# A nanobody against a Mycolicibacterium Lrp/AsnC regulator

The surface this nanobody covers is mainly a helix and a neighbouring strand on an Lrp/AsnC family transcriptional regulator from Mycolicibacterium. The sequence shown may be only one domain of the protein. Every structure here is computed, and every gain, loss or lack of effect is an estimate rather than a measurement.

Target: MADTPDPLTIRDVAAKDLTALPLDDTDLAILRELVDDARVSQRALAAKLGISAPTVGERMTRLERNGVITRYTVEIDMAAIGYPQTVHLALESVEREKVPVIMQRLAEIDEIESVSLITGQWDLIVKLRTRDYTHFRSVLMDKVWAIPGMTSMTTMMSIAETPPKNFAQGILAALAEQRNPGDEATG

Starting nanobody: QVQLQESGGGLVQAGGSLRLSCAASGSNMEDDWMGWYRQAPGKEREFVATIYDEEDTSYADSVKGRFTISRDNAKNTVYLQMNSLKPEDTAVYYCAVFWSTRDTFNYFRLYWGQGTQVTVSS

Predicted complex (target, then binder):
Amino acid sequence: MADTPDPLTIRDVAAKDLTALPLDDTDLAILRELVDDARVSQRALAAKLGISAPTVGERMTRLERNGVITRYTVEIDMAAIGYPQTVHLALESVEREKVPVIMQRLAEIDEIESVSLITGQWDLIVKLRTRDYTHFRSVLMDKVWAIPGMTSMTTMMSIAETPPKNFAQGILAALAEQRNPGDEATG
Amino acid sequence: QVQLQESGGGLVQAGGSLRLSCAASGSNMEDDWMGWYRQAPGKEREFVATIYDEEDTSYADSVKGRFTISRDNAKNTVYLQMNSLKPEDTAVYYCAVFWSTRDTFNYFRLYWGQGTQVTVSS
Repeated sequence: MADTPDPLTIRDVAAKDLTALPLDDTDLAILRELVDDARVSQRALAAKLGISAPTVGERMTRLERNGVITRYTVEIDMAAIGYPQTVHLALESVEREKVPVIMQRLAEIDEIESVSLITGQWDLIVKLRTRDYTHFRSVLMDKVWAIPGMTSMTTMMSIAETPPKNFAQGILAALAEQRNPGDEATG
Repeated sequence: QVQLQESGGGLVQAGGSLRLSCAASGSNMEDDWMGWYRQAPGKEREFVATIYDEEDTSYADSVKGRFTISRDNAKNTVYLQMNSLKPEDTAVYYCAVFWSTRDTFNYFRLYWGQGTQVTVSS
């Protein structure tokens, strides 16, 4: 009989993001183009950047292999497909040791978009995307409340949200400015 | 503080019936939801039924038509009538109260009982 396994830990359930890749100007230029239009061909990208197509291909492969580019996908307007309601939950656990299990169970619920372990008075902030109030109520009662170890919960219905933005584009622009101050006109 | 005491569990043959009771005490509860959850050996706890009032009840698909939740607000007690029991219903049944100071789902304190064993033999 094997030894009793160690309890689930935060490290077991959290995203692993522990290694930074050194990025040069070419890497940043490629990333900036891709976050604007991921369907751009390597040939078109090479032409835009004034570098060879083999160089683009080599750099993209490296960025993918090292996890800087995680995946290629589309963004979908969830309201347009019938999920207009955003709700945030602030959760408090009875025992710290149960937080990883609670996070794992929450992450398995289809309607939960994200789970964050936070500092402050609450342990977890959870984002839900639901069709309507009845759907939200059923997710809470059928799925969330079934998870043992919580003592209290505050729900916060989103009333309005700013338009989505291309966050990566802004951060990549800031990184480019740090490396080459004054290359871009500013207002 | 809310204290919950379950009763009515036990051993029953398949096809039989049991009635679980859970009395809540020790607090002023004005706007609460009461419910039953269960945990079979080696499985995660799962939802069985919840009730706010006679017009606002919810059931897991696996128990619809066989189980009926009810409550007596004067006694602050929730009941689970379990009919046509199957071996798959074998579990520890937990009473729960989700106490809210509002009548919308925006704040809750969660209270749980110690559980009562239900065993359904074939």

Numbering is sequential along each chain and follows no antibody scheme. The target's helix presents Arg137 and Asp142 alongside the hydrophobic Met141 and Trp145, while the strand runs from Thr151 to Thr155.

At the start, the binder's Trp33 lies against Arg137 and Met141, and its Asp56 forms a salt bridge with Arg137. Framework residues Tyr37 and Phe47 also meet the helix, and Glu44 pairs with the target's Arg105. CDR3 follows the strand, making backbone hydrogen bonds through Asn106, Phe108 and Leu110. This design is the first running best.

## Trial 1: E54D and L110P

With E54D in CDR2 and L110P in CDR3, the modelled interaction gets stronger. Glu54 had no lasting contact, whereas the shorter Asp54 forms a salt bridge with the target's Arg137. Pro110, which has no amide hydrogen, gives up leucine's backbone hydrogen bond to the target's Thr151 and its packing against Thr151 and Ser152, settling against Trp145 instead.

Elsewhere in the binder, Arg45 gains a hydrogen bond to the Trp145 backbone, Tyr52 engages Arg137, and Phe105 loses much of its hold on the helix. Neither change can take the credit alone, and both enter the running best.

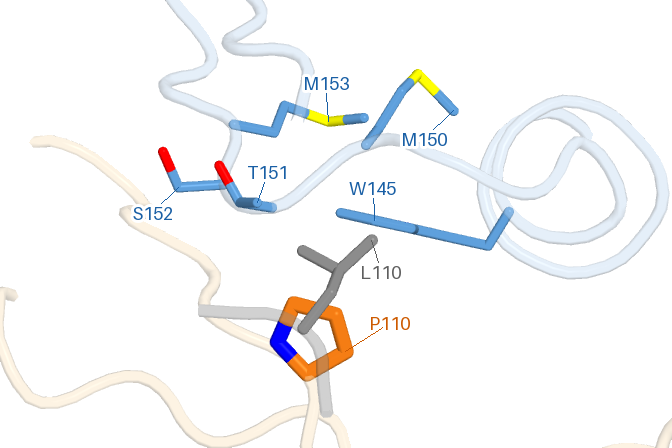
L110P near the target's Trp145, Thr151, Ser152 and Met153, with the old side chain gray, the new one orange and target residues blue. In every panel, a dashed line is a polar contact in that particular model; only those that persist from model to model count as bonds in the text.

## Trial 2: D53M

D53M, in CDR2, is predicted to bind far worse. Asp53 only grazes the target's Arg137, and methionine finds no stable partner. The binder's Tyr52 loses its grip on Arg137, and Arg45 its bond to Trp145, with new CDR3 packing apparently no compensation. The aspartate may shape the loop or add useful negative charge near the arginine, so a residue can matter with little direct contact. Asp53 stays.

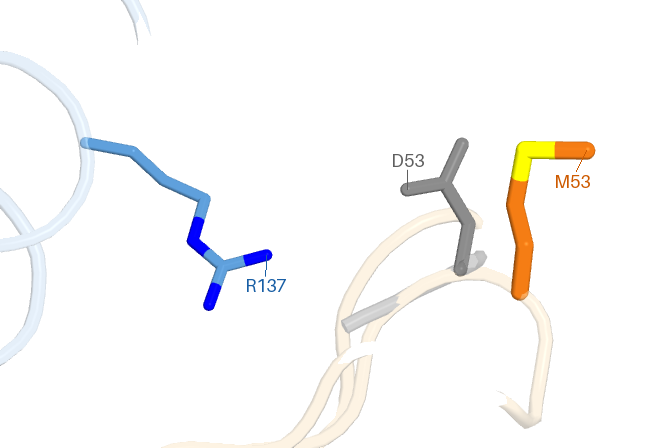
D53M beside the target's Arg137.

## Trial 3: Y52L and Y107T

Combining Y52L in CDR2 with Y107T in CDR3 makes the nanobody far less likely to bind, by the model. In the running best, Tyr52 lies across the target's Arg137 and Met141 and hydrogen bonds to the Arg137 backbone, while Tyr107 rests against Ser152. The variant cannot be placed reliably, so there are no new contacts to interpret. Leucine could not make a side-chain hydrogen bond, but this trial alone cannot divide the blame. Neither change is kept.

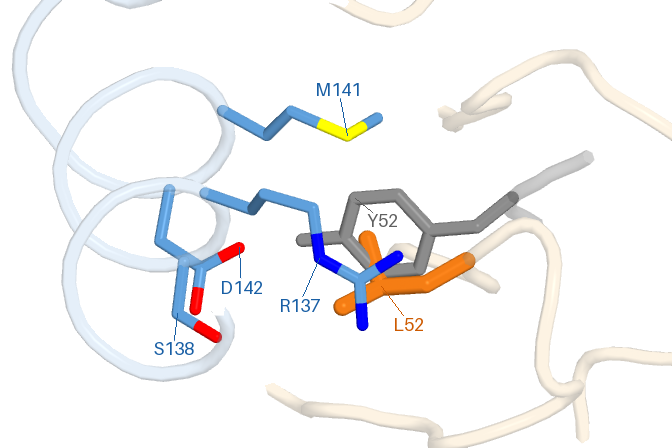
Y52L with the target's Arg137, Ser138, Met141 and Asp142.

## Trial 4: Y52V and F105Y

The modelled interaction gets weaker with Y52V in CDR2 and F105Y in CDR3. Val52 still touches the target's Arg137 but neither reaches Met141 nor makes tyrosine's hydrogen bond. The binder also loses the Asp54 salt bridge and the bond from Arg45 to Trp145. Position 105 is at the margin of the strand with either ring, so position 52 is the likelier cause, though it is not isolated here. The running best stands.

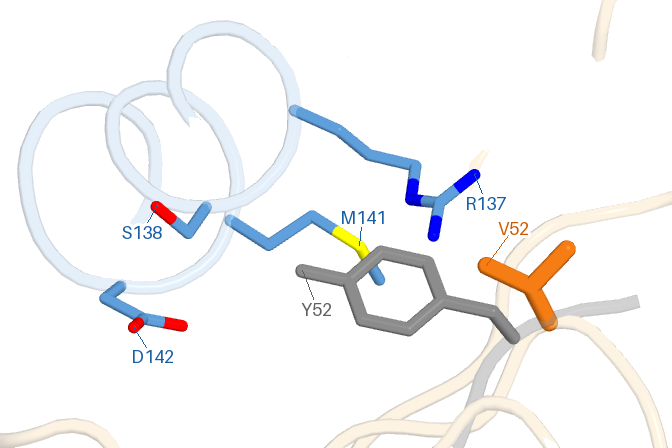
Y52V among the target's Arg137, Ser138, Met141 and Asp142.

## Trial 5: Y52S

On its own, Y52S is predicted to be very damaging. Serine retains some contact with the target's Arg137, but the hydrogen bond and the Met141 packing disappear. The binder's Thr50 gains a bond to Asp142, while Arg45 again lets go of Trp145. A hydroxyl alone is evidently insufficient. Tyrosine probably suits this spot because its ring covers both target side chains while carrying the hydroxyl out to the backbone, which leucine, valine and serine cannot do. Tyr52 is retained.

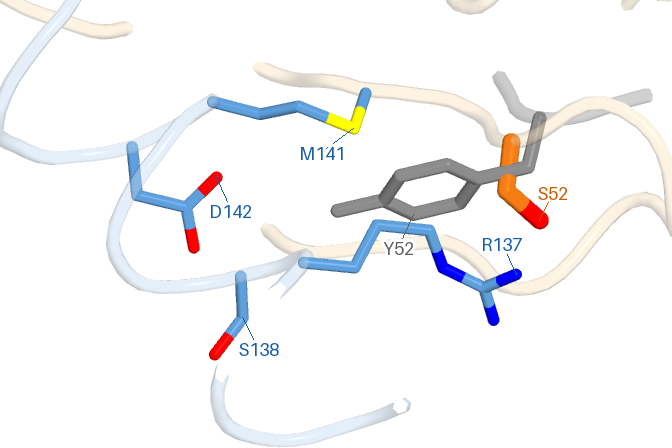
Y52S facing the target's Arg137, Ser138, Met141 and Asp142.

## Trial 6: W33D

The CDR1 change W33D leaves the design much less likely to bind, by the model. Trp33 spreads its indole over the target's Arg137 and Met141, and with aspartate there the model finds no trustworthy arrangement of the complex. An acid might seem a good partner for arginine, but it presumably sacrifices broad packing and puts a charge beside a hydrophobic methionine. The change is dropped.

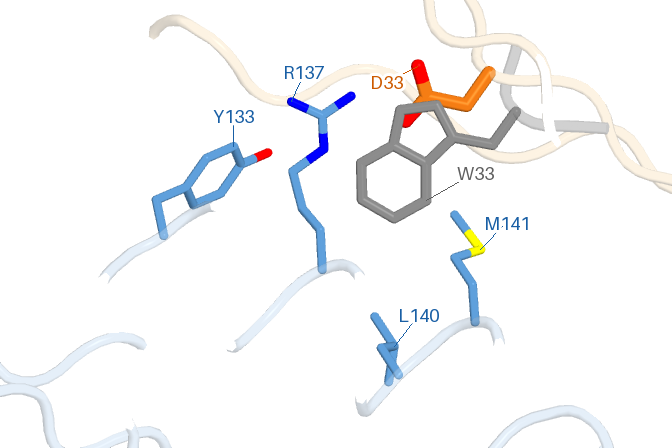
W33D with the target's Tyr133, Arg137, Leu140 and Met141.

## Trial 7: D54N and S58V

Two CDR2 changes, D54N and S58V, give a nanobody predicted to bind worse. Neutral Asn54 loses the salt bridge to the target's Arg137. Val58 lacks the hydroxyl with which serine hydrogen bonds to the target's Asp142, and merely brushes it. Either polar loss could account for the result, and added contact between the binder's Phe108 and the target's Leu140 does not rescue it. Neither change goes forward.

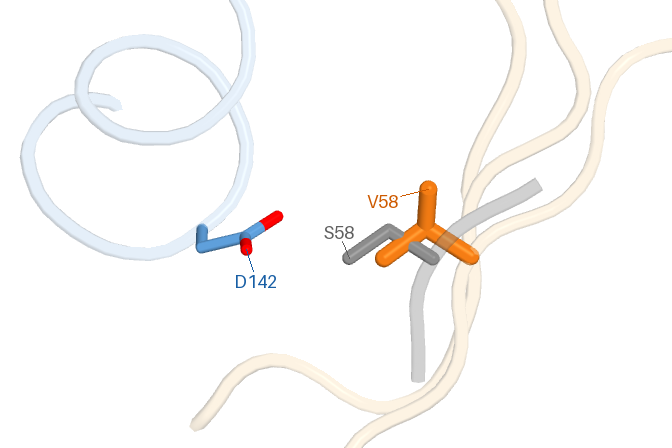
S58V next to the target's Asp142.

## Trial 8: F105P and R109H

F105P and R109H, both in CDR3, are predicted to be tolerated, with little net effect. Phe105 was only skimming the target's Thr154 and Thr155, and proline makes no persistent contact. Arg109 was similarly marginal at Thr151, whereas His109 hydrogen bonds to Ser152, as the binder's Tyr107 now does too. These side chains seem to carry little load, although opposing effects could cancel. The running best is unchanged.

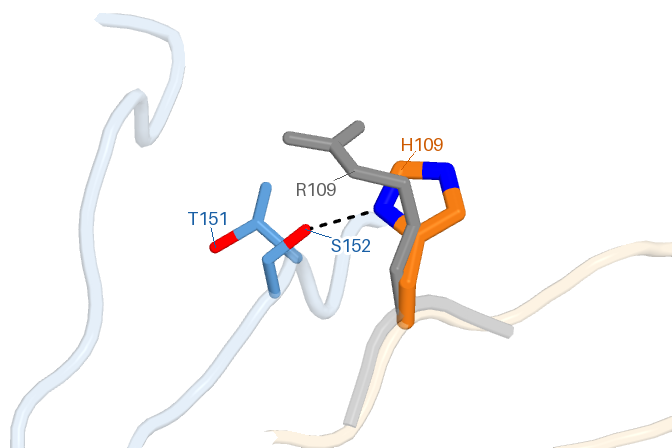
R109H beside the target's Thr151 and Ser152.

## Trial 9: Y107T and F108T

The modelled interaction stays about the same with Y107T and F108T in CDR3. Thr107 exchanges packing against the target's Ser152 for a hydrogen bond to Thr154. Thr108 touches Trp145 instead of Thr155 and preserves the backbone hydrogen bond with Met153. Threonine is well suited to strands, and the tolerated loss of two rings suggests that this stretch depends mostly on main-chain pairing. The pair is not adopted.

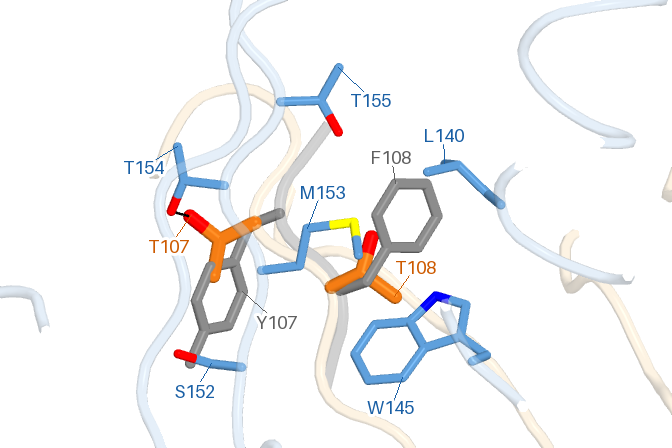
F108T and Y107T near the target's Trp145 and its strand from Ser152 to Thr155.

## Trial 10: P110F

With P110F in CDR3, the modelled interaction gets much weaker. Phenylalanine keeps proline's contact with the target's Trp145 and adds Thr151, Ser152 and Met153, yet the binder's Arg45 loses its bond to the Trp145 backbone. That bond was also absent with Leu110. Compact, rigid proline may let the framework sit against the helix in a way that bulkier residues do not, whatever extra surface they touch. Pro110 remains.

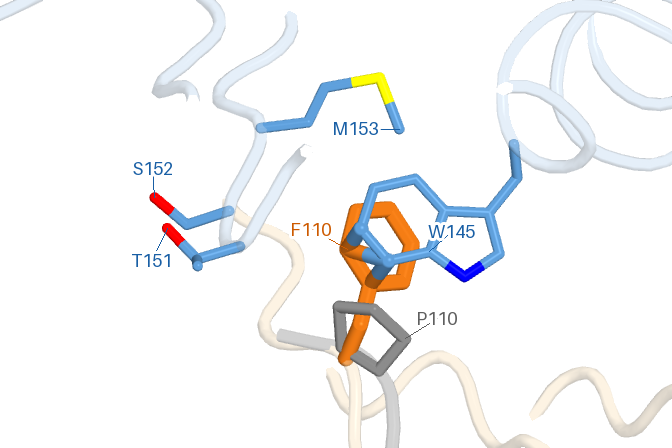
P110F with the target's Trp145, Thr151, Ser152 and Met153.

## Trial 11: G35R

G35R, in CDR1, is predicted to bind much worse. Gly35 sits just at the edge of contact with the target's Met141, and the arginine variant yields no dependable binding geometry. A long, charged side chain probably has no room where the binder's Trp33, Tyr37 and Thr50 gather around that methionine. Glycine is kept.

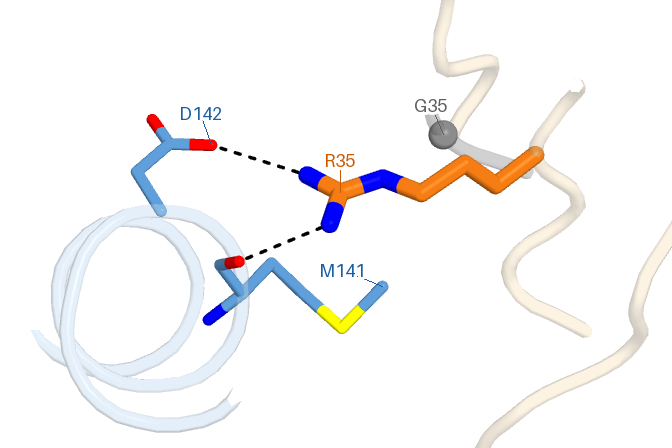
G35R near the target's Met141 and Asp142.

## Trial 12: M34V

The CDR1 change M34V is predicted to be advantageous. Both methionine and valine have only glancing contact with the target's Met141, so direct contacts do not explain the gain. This position usually points into the nanobody core, and valine may subtly adjust the binding face from beneath. Consistent with that, the binder's Arg45 adds a hydrogen bond to the Ile147 backbone and Phe108 reaches Leu140. Val34 joins the running best.

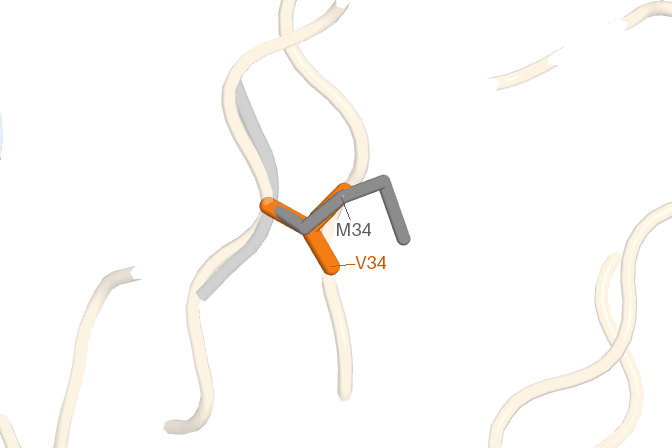
M34V, with no target residue close enough to be drawn.

## Trial 13: Y107T

Made alone, Y107T is predicted to be tolerated, neither better nor worse. Threonine again trades contact with the target's Ser152 for a hydrogen bond to Thr154. The binder's Glu44 loses packing against Arg105, and Arg45 its bond to Ile147, at no evident net cost. Although the background now includes Val34, this points to Y52L as the likely problem in trial 3. The running best keeps Tyr107.

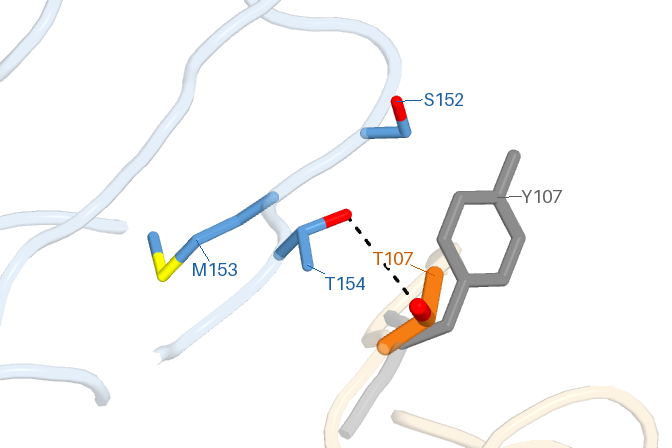
Y107T along the target's Ser152, Met153 and Thr154.

## Trial 14: W33N and Y107T

Pairing W33N with Y107T makes the design less likely to bind, by the model. Asn33 touches the target's Met141 but no longer covers Arg137, and Thr107 makes its usual bond to Thr154. The binder's Tyr37 loses contact with Trp145, while Thr50 and Tyr52 gain bonds to Asp142. Since Y107T alone is neutral, the loss probably comes from W33N. Like aspartate, asparagine seems too small and polar to replace the indole. Both changes are left behind.

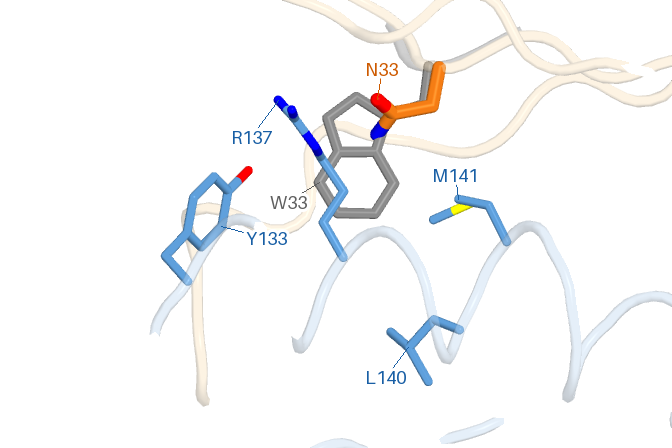
W33N with the target's Tyr133, Arg137, Leu140 and Met141.

## Trial 15: S58N

S58N in CDR2 leaves the modelled interaction essentially unchanged. Asparagine hydrogen bonds to the target's Asp142 as serine does, suggesting that either small donor serves here, where valine offers none. Ser58 stays in the running best.

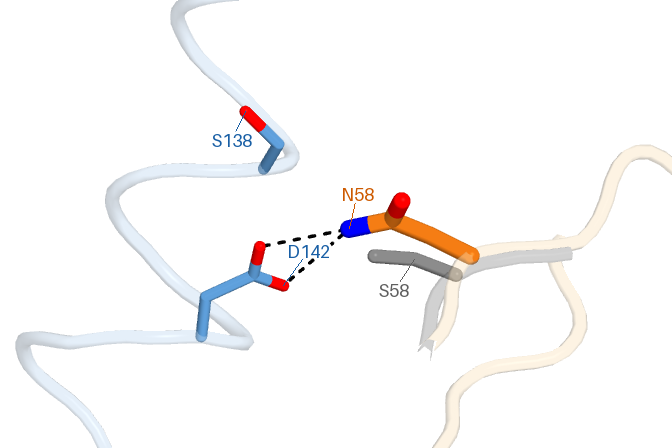
S58N near the target's Ser138 and Asp142.

## The final design

The overall best comes from trial 12 and carries M34V, E54D and L110P. It is predicted to bind far better than the starting nanobody, though the modelled interface is only moderately certain.

Final nanobody: QVQLQESGGGLVQAGGSLRLSCAASGSNMEDDWVGWYRQAPGKEREFVATIYDDEDTSYADSVKGRFTISRDNAKNTVYLQMNSLKPEDTAVYYCAVFWSTRDTFNYFRPYWGQGTQVTVSS

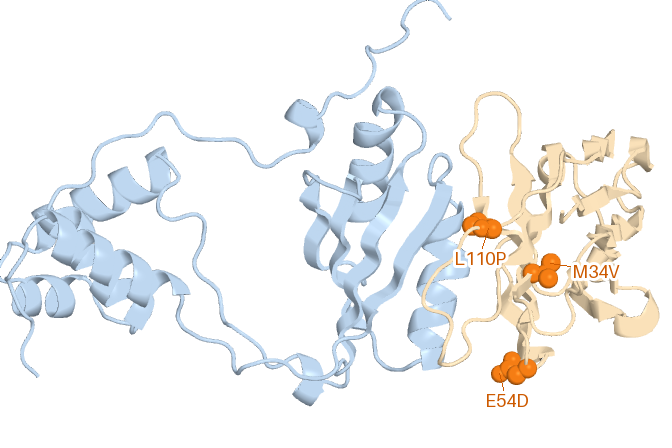
The whole final complex, with the target pale blue, the binder pale orange and the side chains changed by M34V, E54D and L110P as orange spheres.

## What this target wants

The predictions favor large aromatic side chains over the target's Arg137 and Met141, supplied by the binder's Trp33 and Tyr52. Around them they favor acidic residues near Arg137 (Asp53, Asp54 and Asp56) and a hydrogen-bond donor at position 58 for Asp142. Glycine at 35 appears to leave needed room, with valine preferred to methionine at 34.

At the target's Trp145, the model prefers proline at binder position 110, with Arg45 free to reach the nearby backbone. Along the target's strand, backbone pairing through positions 106 and 108 appears to count for more than side-chain identity, and positions 105, 107, 108 and 109 tolerate some variation. The predictions argue against shrinking the aromatics at 33 and 52, removing CDR2 acids, or adding bulk at 35 or 110.